Researcher: The target is a bacterial protein containing a polymerase nucleotidyl transferase domain. Its site combines helices, strands and loops, with acidic, basic and hydrophobic side chains. The binder is a nanobody, numbered sequentially rather than by an antibody scheme.

Target sequence: MIDIEALKPQIVEKLKPLNPKRIILFGSYAYGTPSEESDLDLCIITESAGTKIEKKSKIRNALKDIVIAKDILVENEEYYLSHSDENWINTALYDARHKGKVLYEQK

Starting nanobody: QVQLQESGGGLVQAGGSLRLSCAASGNTFGIKYMGWYRQAPGKERELVAGILRDGSTKYADSVKGRFTISRDNAKNTVYLQMNSLKPEDTAVYYCAVSLSRYVYNLDDLEYWGQGTQVTVSS

This is the structural model for those sequences.
């Protein structure tokens, strides 16, 4: 079982060089009961250029020393806000926005 | 760091069947989603079928009832059983995977195979 409270500051430190707008922890480590098989669910909001896959690859590489299976969502703020309102209940983005723990937000 | 190899394509008469396979190798830890996509000449690449590790599936409307996706998690292999084939099924079929279960669009797919040609003659 991963000590999520010890990981939170490490996640923020490793991802800040990518200039994210927000880093959100969601899923079982944020509001559930994690198990040994649980993924680390992260939603990164960013205005960085590039394809979604390029952004995910950079995030995975930045977090490579944290050895746990990861589910990564990457979106810009407009998409995040427009696809996580009440019309999007039961989606991952909705859960990240309304149930997730904001680990970092750019001022 | 994931390599995908498709097999099972070929030429078949309308009404026939084919079974495609795609084996993943390399750093396969954490593959959550495996899927089949196809591209006919002059058309955009489109979803055919996708499957999550837990067996949950999705299908394009055009193939429902005719195609079945399945996977063998121990072998990191995904299969596509294609029955009642039609000339409009002619395309290059691609295997694709994601390390995330959140696959909504083509740009969510992290690794792609080289493709296998399926040709359905009338």
């Amino acid at each position: 079982m991963i000590d999520i409270e010890a990981l939170k500051p490490q996640i923020v430190e490793k991802l800040k060089p990518l200039n994210p707008k927000r880093i959100i922890l969601f899923g079982s480590y944020a509001y559930g009961t994690p198990s040994e098989e649980s993924d680390l669910d992260l939603c990164i909001i960013t205005e960085s250029a590039g394809t979604k896959i390029e952004k995910k690859s950079k995030i995975r590489n930045a977090l490579k020393d944290i050895v746990i299976a990861k589910d990564i969502l990457v979106e810009n703020e407009e998409y995040y806000l427009s696809h996580s309102d009440e019309n999007w209940i039961n989606t991952a983005l909705y859960d990240a926005r309304h149930k997730g723990k904001v680990l970092y937000e750019q001022k | 760091q994931v390599q995908l190899q498709e097999s099972g394509g070929g030429l078949v008469q309308a009404g026939g069947s084919l079974r495609l396979s795609c084996a993943a190798s390399g750093n396969t830890f954490g593959i959550k989603y495996m899927g089949w996509y196809r591209q006919a000449p002059g058309k955009e690449r489109e979803l055919v079928a996708g499957i999550l590790r837990d067996g949950s599936t999705k299908y394009a409307d055009s193939v429902k009832g005719r195609f079945t996706i399945s996977r063998d998690n121990a072998k990191n292999t995904v299969y596509l059983q294609m029955n009642s084939l039609k000339p409009e099924d002619t395309a290059v079929y691609y295997c694709a995977v994601s390390l995330s279960r959140y696959v909504y669009n083509l740009d969510d797919l992290e690794y792609w195979g080289q493709g296998t040609q399926v040709t359905v003659s009338s």

Modeller: Every structure here, and every gain, loss or tie in binding, is a computational estimate rather than a measurement. Each design is compared with the incumbent, the best so far.

Researcher: Take lysine in place of Tyr104 and glutamine in place of Leu109, both in the binder's CDR3 loop. The old residues graze target Ala92 and Ile53, respectively. Is that positive, negative or null for affinity?

Modeller: Negative, the prediction says. No reliable pose emerges, and such light contacts hardly explain why.

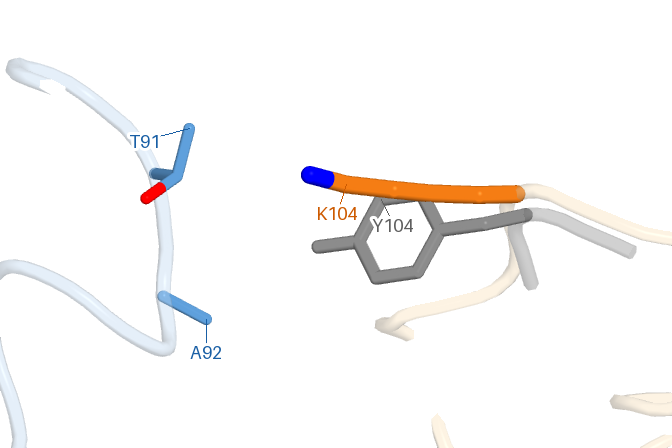
Lysine in place of Tyr104 near target Thr91 and Ala92, with the old side chain gray, the new one orange and target residues blue. These views use one predicted model apiece and draw its polar contacts as dashes; the description keeps to bonds found in a majority of the models.

Researcher: Consider phenylalanine in place of Tyr102 and valine in place of Asp107. The tyrosine rests against target Phe26, Asp71, Leu73 and Ala92; the aspartate forms a salt bridge with target Lys52. Would one anticipate weaker binding?

Modeller: Yes, weaker binding is anticipated, with no dependable pose. Losing either the hydroxyl or the charge could be responsible.

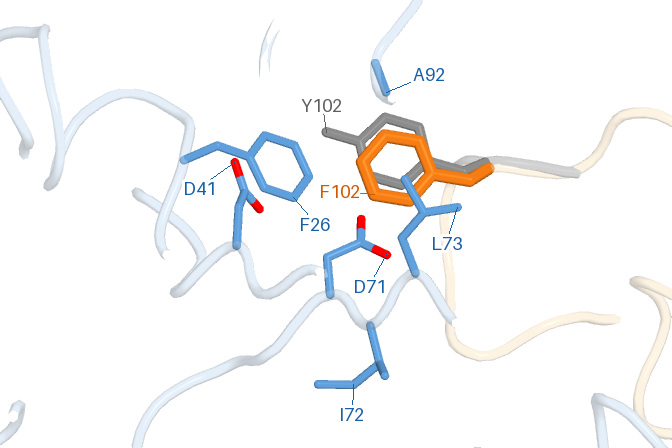
Phenylalanine in place of Tyr102, with target Phe26, Asp41, Asp71 and Leu73.

Researcher: Now isoleucine in place of Leu109 and aspartate in place of Glu110. Both old residues touch target Ile53, and the glutamate pairs with target Arg60. Worse or better?

Modeller: Better, as modelled, so this becomes the incumbent. Ile109 still only brushes target Ile53, while Asp110 pairs with target Lys56, which may suit a shorter acid. Binder Tyr104 also gains a hydrogen bond to the target's Ala92 backbone.

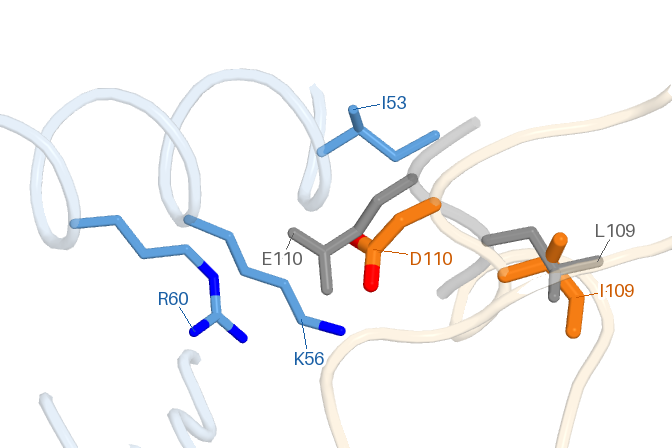
Aspartate in place of Glu110 and isoleucine in place of Leu109, with target Ile53, Lys56 and Arg60.

Researcher: True or false: binding strengthens with aspartate in place of Leu99, which leans on target Arg60, and isoleucine in place of Asn105, which skims target Tyr79.

Modeller: True, predicted binding improves greatly, and both carry forward. Asp99 forms salt bridges with target Lys56 and Arg60, Ile105 packs against target Trp88, and binder Tyr102 gains a hydrogen bond to target Asp41. Matching acid to base and hydrocarbon to ring plausibly outweighs the salt bridges that binder Asp107 and Asp108 lose with target Lys52.

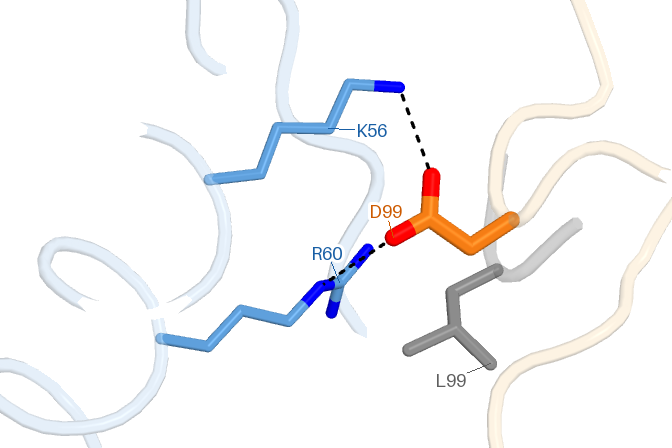
Aspartate in place of Leu99, with target Lys56 and Arg60.

Researcher: Take serine in place of Phe29, a CDR1 residue now without steady contact, and lysine in place of Arg101, which pairs with target Asp41 and hydrogen-bonds through the backbone to target Asp71. Would you expect a destabilised complex?

Modeller: No, it is likely stabilised, and this is the new incumbent. Ser29 makes no lasting contact, and Lys101 keeps only the backbone bond. The contacts don't explain the gain.

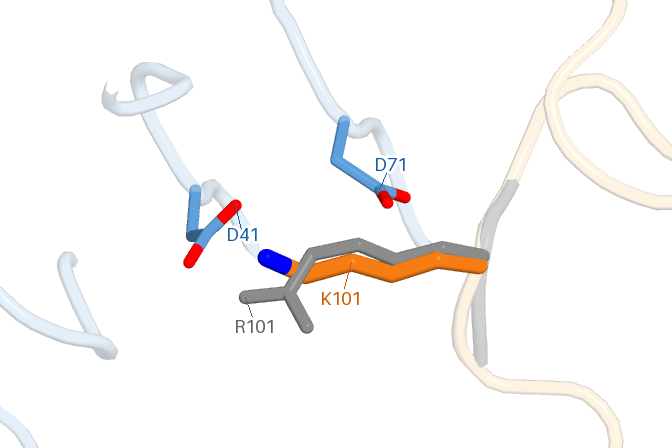
Lysine in place of Arg101, with target Asp41 and Asp71.

Researcher: Rate serine in place of Lys32 with tyrosine in place of Asp110. The CDR1 lysine pairs with target Asp39 and bonds to the target's Lys70 backbone, though it lies near target Arg60. The aspartate contacts target Ile53 and Lys56.

Modeller: Strongly negative for predicted affinity. No credible pose remains, perhaps because two salt bridges go at once.

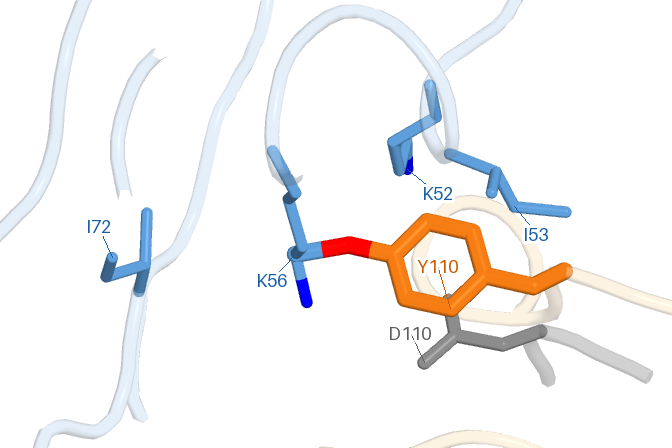
Tyrosine in place of Asp110, with target Lys52, Ile53 and Lys56.

Researcher: Would one anticipate weaker binding with histidine in place of Tyr102 and leucine in place of Tyr104? The first bonds to target Asp41 beside Phe26 and Leu73; the second packs on target Thr91 and bonds to the Ala92 backbone.

Modeller: Yes, much weaker binding is anticipated. His102 keeps the hydrogen bond and most of the packing. Leu104 touches target Trp88 and Thr91 but loses the backbone bond. That loss, or the smaller ring at 102, may be the cost.

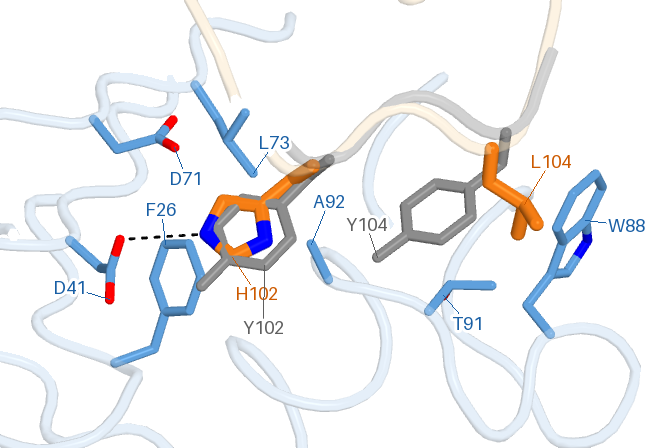
Histidine in place of Tyr102 and leucine in place of Tyr104, with target Phe26, Asp41, Trp88, Thr91 and Ala92.

Researcher: Is binding worse or better with alanine in place of Asp99, which now only grazes target Arg60 and Asp71, and aspartate in place of Tyr104, the partner of target Thr91 and Ala92?

Modeller: Far worse, by prediction. Both new residues keep those contacts, so the cause is unclear. Moving an acid away from the basic helix, or losing an aromatic ring, might matter.

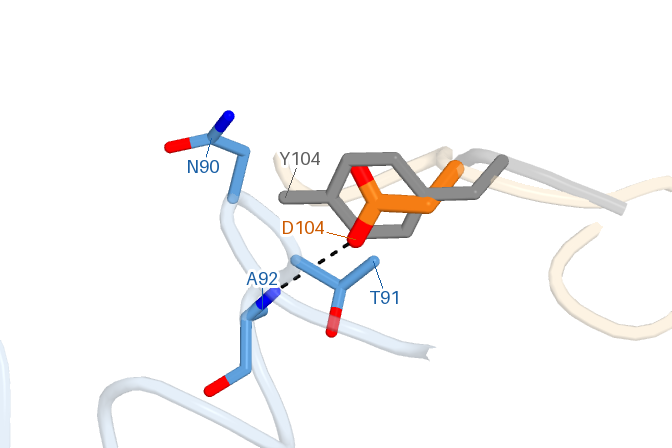
Aspartate in place of Tyr104, with target Asn90, Thr91 and Ala92.

Researcher: True or false: binding strengthens with isoleucine in place of Lys32 and leucine in place of Tyr102, whose polar groups meet target Asp39 and Asp41, respectively.

Modeller: False; computed binding is much weaker, without a trustworthy pose. Neither hydrocarbon side chain can hydrogen-bond to an acid, which probably hurts.

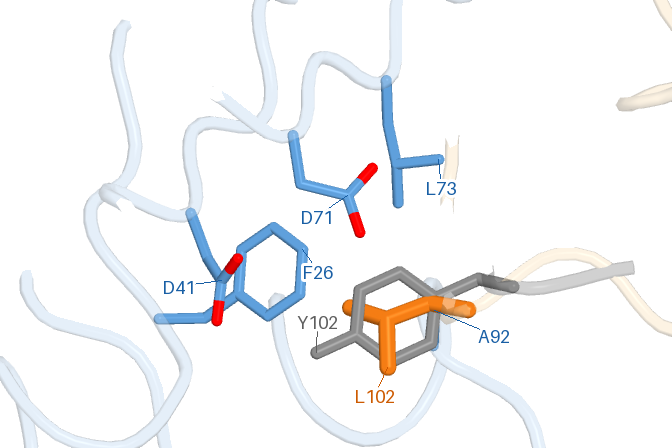
Leucine in place of Tyr102, with target Phe26, Asp41, Asp71 and Leu73.

Researcher: Would you expect destabilisation from arginine in place of Ile105, which lies against target Trp88, and glutamate in place of Asp110, which pairs with target Lys56?

Modeller: Yes, the complex is likely destabilised. Arg105 leaves the tryptophan for target Glu75 and Tyr79, coming near the like-charged Lys52. Glu110 touches target Ile53 but has no salt bridge. The new contacts apparently fail to repay the old.

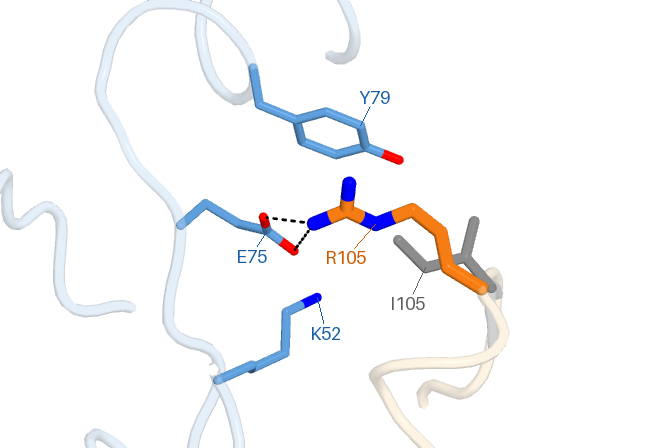
Arginine in place of Ile105, with the old binder laid onto the new pose, beside target Lys52, Glu75 and Tyr79.

Researcher: Rate isoleucine in place of Thr28 with serine in place of Gly30. Neither CDR1 residue has a steady contact.

Modeller: Null for affinity, most likely, so the incumbent stays. The new residues don't engage the target either, which fits.

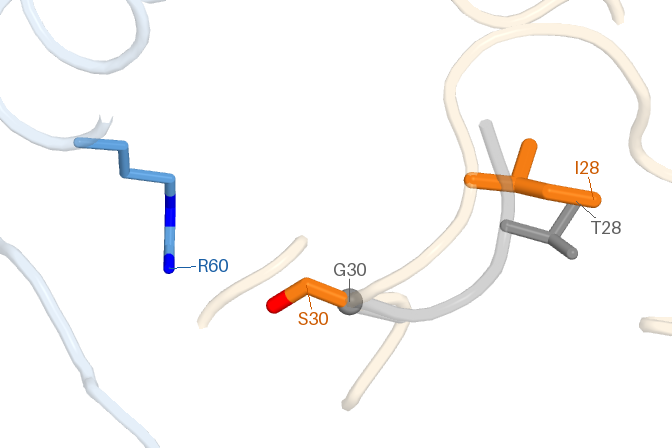
Serine in place of Gly30 and isoleucine in place of Thr28, with target Arg60.

Researcher: Take glycine in place of Asp99, lightly touching target Arg60 and Asp71, and leucine in place of Ser100, hydrogen-bonded to that same Asp71. Would one anticipate weaker binding?

Modeller: Yes, far weaker binding is anticipated, and the pose is uncertain. Leucine adds bulk and lacks a hydroxyl, while glycine may loosen the loop.

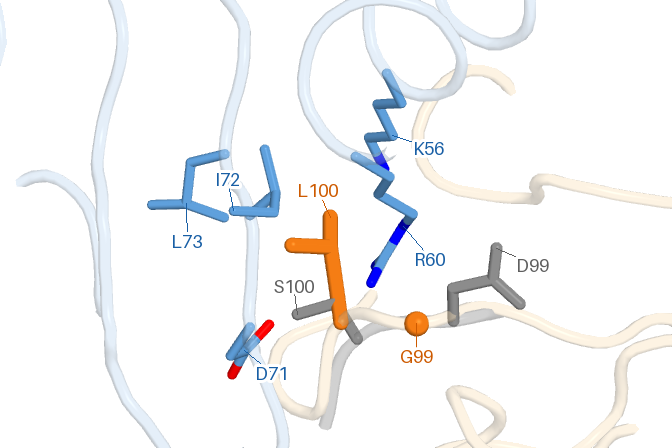
Leucine in place of Ser100 and glycine in place of Asp99, with target Lys56, Arg60 and Asp71.

Researcher: Worse or better with arginine in place of Lys101, backbone-bonded to target Asp71, and glutamate in place of Ile105, the partner of target Trp88?

Modeller: Much worse, as computed, although Arg101 forms salt bridges with target Asp41 and Asp71. Glu105 bonds to target Tyr79, while binder Asp107 loses its own bond there. Giving up the tryptophan contact may contribute; extra salt bridges evidently guarantee nothing.

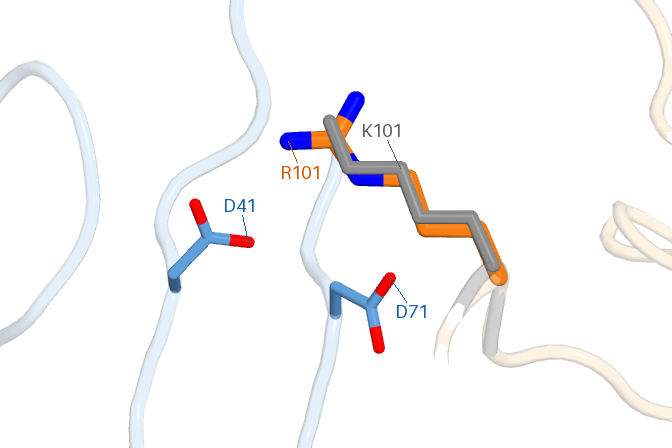
Arginine in place of Lys101, with target Asp41 and Asp71.

Researcher: True or false: binding strengthens with proline in place of Asp108, which brushes target Tyr79, and asparagine in place of Asp110, which pairs with target Lys56.

Modeller: False; predicted binding falls sharply, with no convincing pose. Two negative charges vanish near the basic helix, and proline may distort the loop.

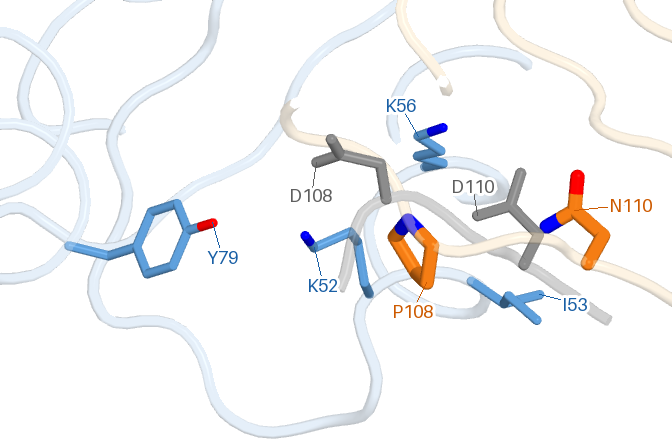
Asparagine in place of Asp110 and proline in place of Asp108, with target Lys52, Lys56 and Tyr79.

Researcher: Would you expect destabilisation from valine in place of Ile105 and arginine in place of Asp108? The old residues meet target Trp88 and, faintly, Tyr79.

Modeller: Yes, the complex is likely much less stable. Val105 has no steady contact, perhaps being too short. Arg108 reaches target Glu75 and Leu93 but sits near the positive Lys52, and binder Tyr104 loses its hold on target Thr91 and Ala92.

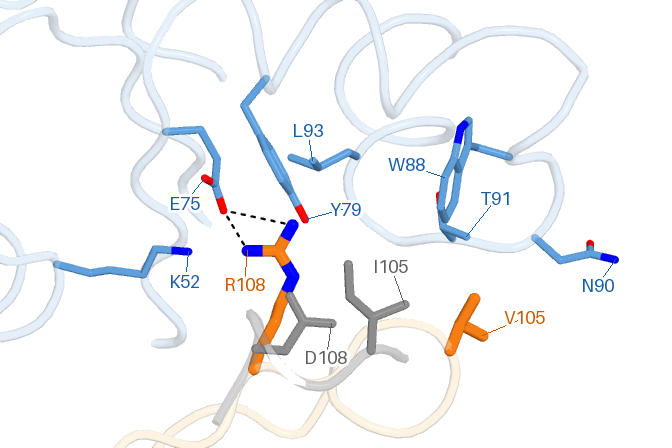
Arginine in place of Asp108 and valine in place of Ile105, with target Lys52, Glu75, Trp88 and Leu93.

Researcher: Rate isoleucine in place of Tyr102 with arginine in place of Tyr104. The tyrosines hydrogen-bond to target Asp41 and the Ala92 backbone, respectively.

Modeller: Heavily negative for modelled affinity. The binder finds no reliable pose, plausibly because both aromatic anchors are gone.

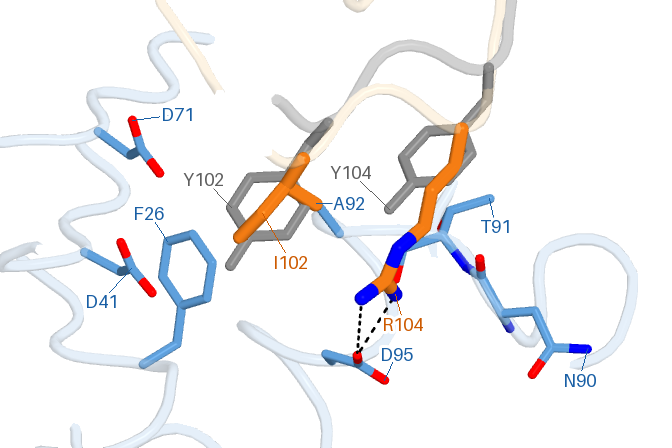
Isoleucine in place of Tyr102 and arginine in place of Tyr104, with target Phe26, Asp41, Thr91 and Ala92.

Researcher: Would one anticipate weaker binding with arginine in place of Tyr104, beside target Thr91 and Ala92, and proline in place of Tyr111, which rests on target Ile53?

Modeller: Yes, much weaker binding is anticipated. Arg104 shifts to target Tyr79 and Trp88, and Pro111 makes no steady contact. Binder Ile105 and Asp110 also lose target Trp88 and Lys56, suggesting a disturbance along the loop.

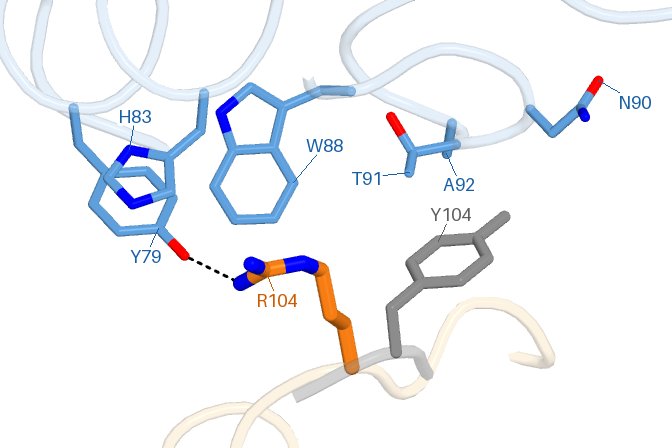
Arginine in place of Tyr104, with target Tyr79, Trp88, Thr91 and Ala92.

Researcher: Worse or better with tryptophan in place of Tyr104 and lysine in place of Tyr111? The old rings meet target Thr91 and Ala92, and target Ile53, respectively.

Modeller: Far worse, the prediction says. Trp104 packs on target Thr91 without the backbone bond, and Lys111 loses target Ile53. A positive charge probably suits that basic helix poorly.

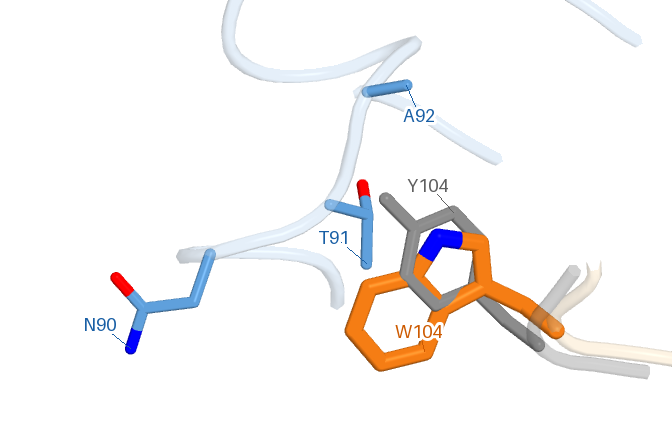
Tryptophan in place of Tyr104, with target Asn90, Thr91 and Ala92.

Researcher: True or false: binding strengthens with phenylalanine in place of Ser100, bonded to target Asp71, and lysine in place of Tyr111, lying on target Ile53.

Modeller: False; expected binding is much weaker, and no pose is dependable. Like leucine, phenylalanine may crowd position 100 while removing its hydroxyl, though the lysine could share the blame.

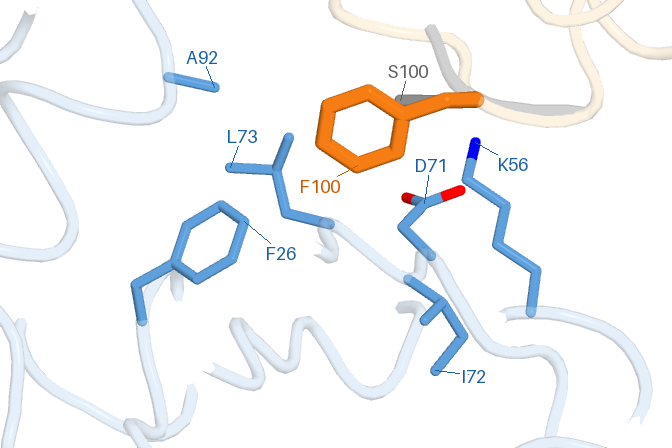
Phenylalanine in place of Ser100, with target Lys56, Asp71 and Leu73.

Researcher: Which design is best overall?

Modeller: The incumbent with Ser29, Asp99, Lys101, Ile105, Ile109 and Asp110. Its modelled interface is confident, and it is predicted to bind far better than the start.

Final sequence: QVQLQESGGGLVQAGGSLRLSCAASGNTSGIKYMGWYRQAPGKERELVAGILRDGSTKYADSVKGRFTISRDNAKNTVYLQMNSLKPEDTAVYYCAVSDSKYVYILDDIDYWGQGTQVTVSS

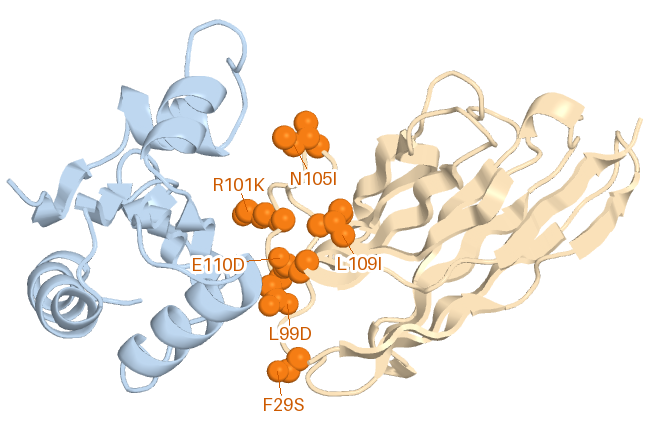
The whole final complex, with the target pale blue, the binder pale orange and side chains that differ from the start as orange spheres.

Researcher: What does this target want from a binder?

Modeller: The predictions favor an interface carried mainly by CDR3, though paired replacements leave individual credit uncertain. They favor tyrosine at 102 against target Phe26, Asp41 and Leu73, tyrosine at 104 against target Thr91 and Ala92, and isoleucine at 105 against target Trp88. Target Asp71 suits a small hydroxyl at 100 and a backbone bond from Lys101, while target Asp39 suits lysine at 32. Near the basic helix, they favor aspartates at 99, 107, 108 and 110, with Tyr111 covering target Ile53.

They disfavor bulk at 100, shorter or charged side chains at 105, positive charge near target Lys52, and trading away those tyrosines or acids, even for new salt bridges.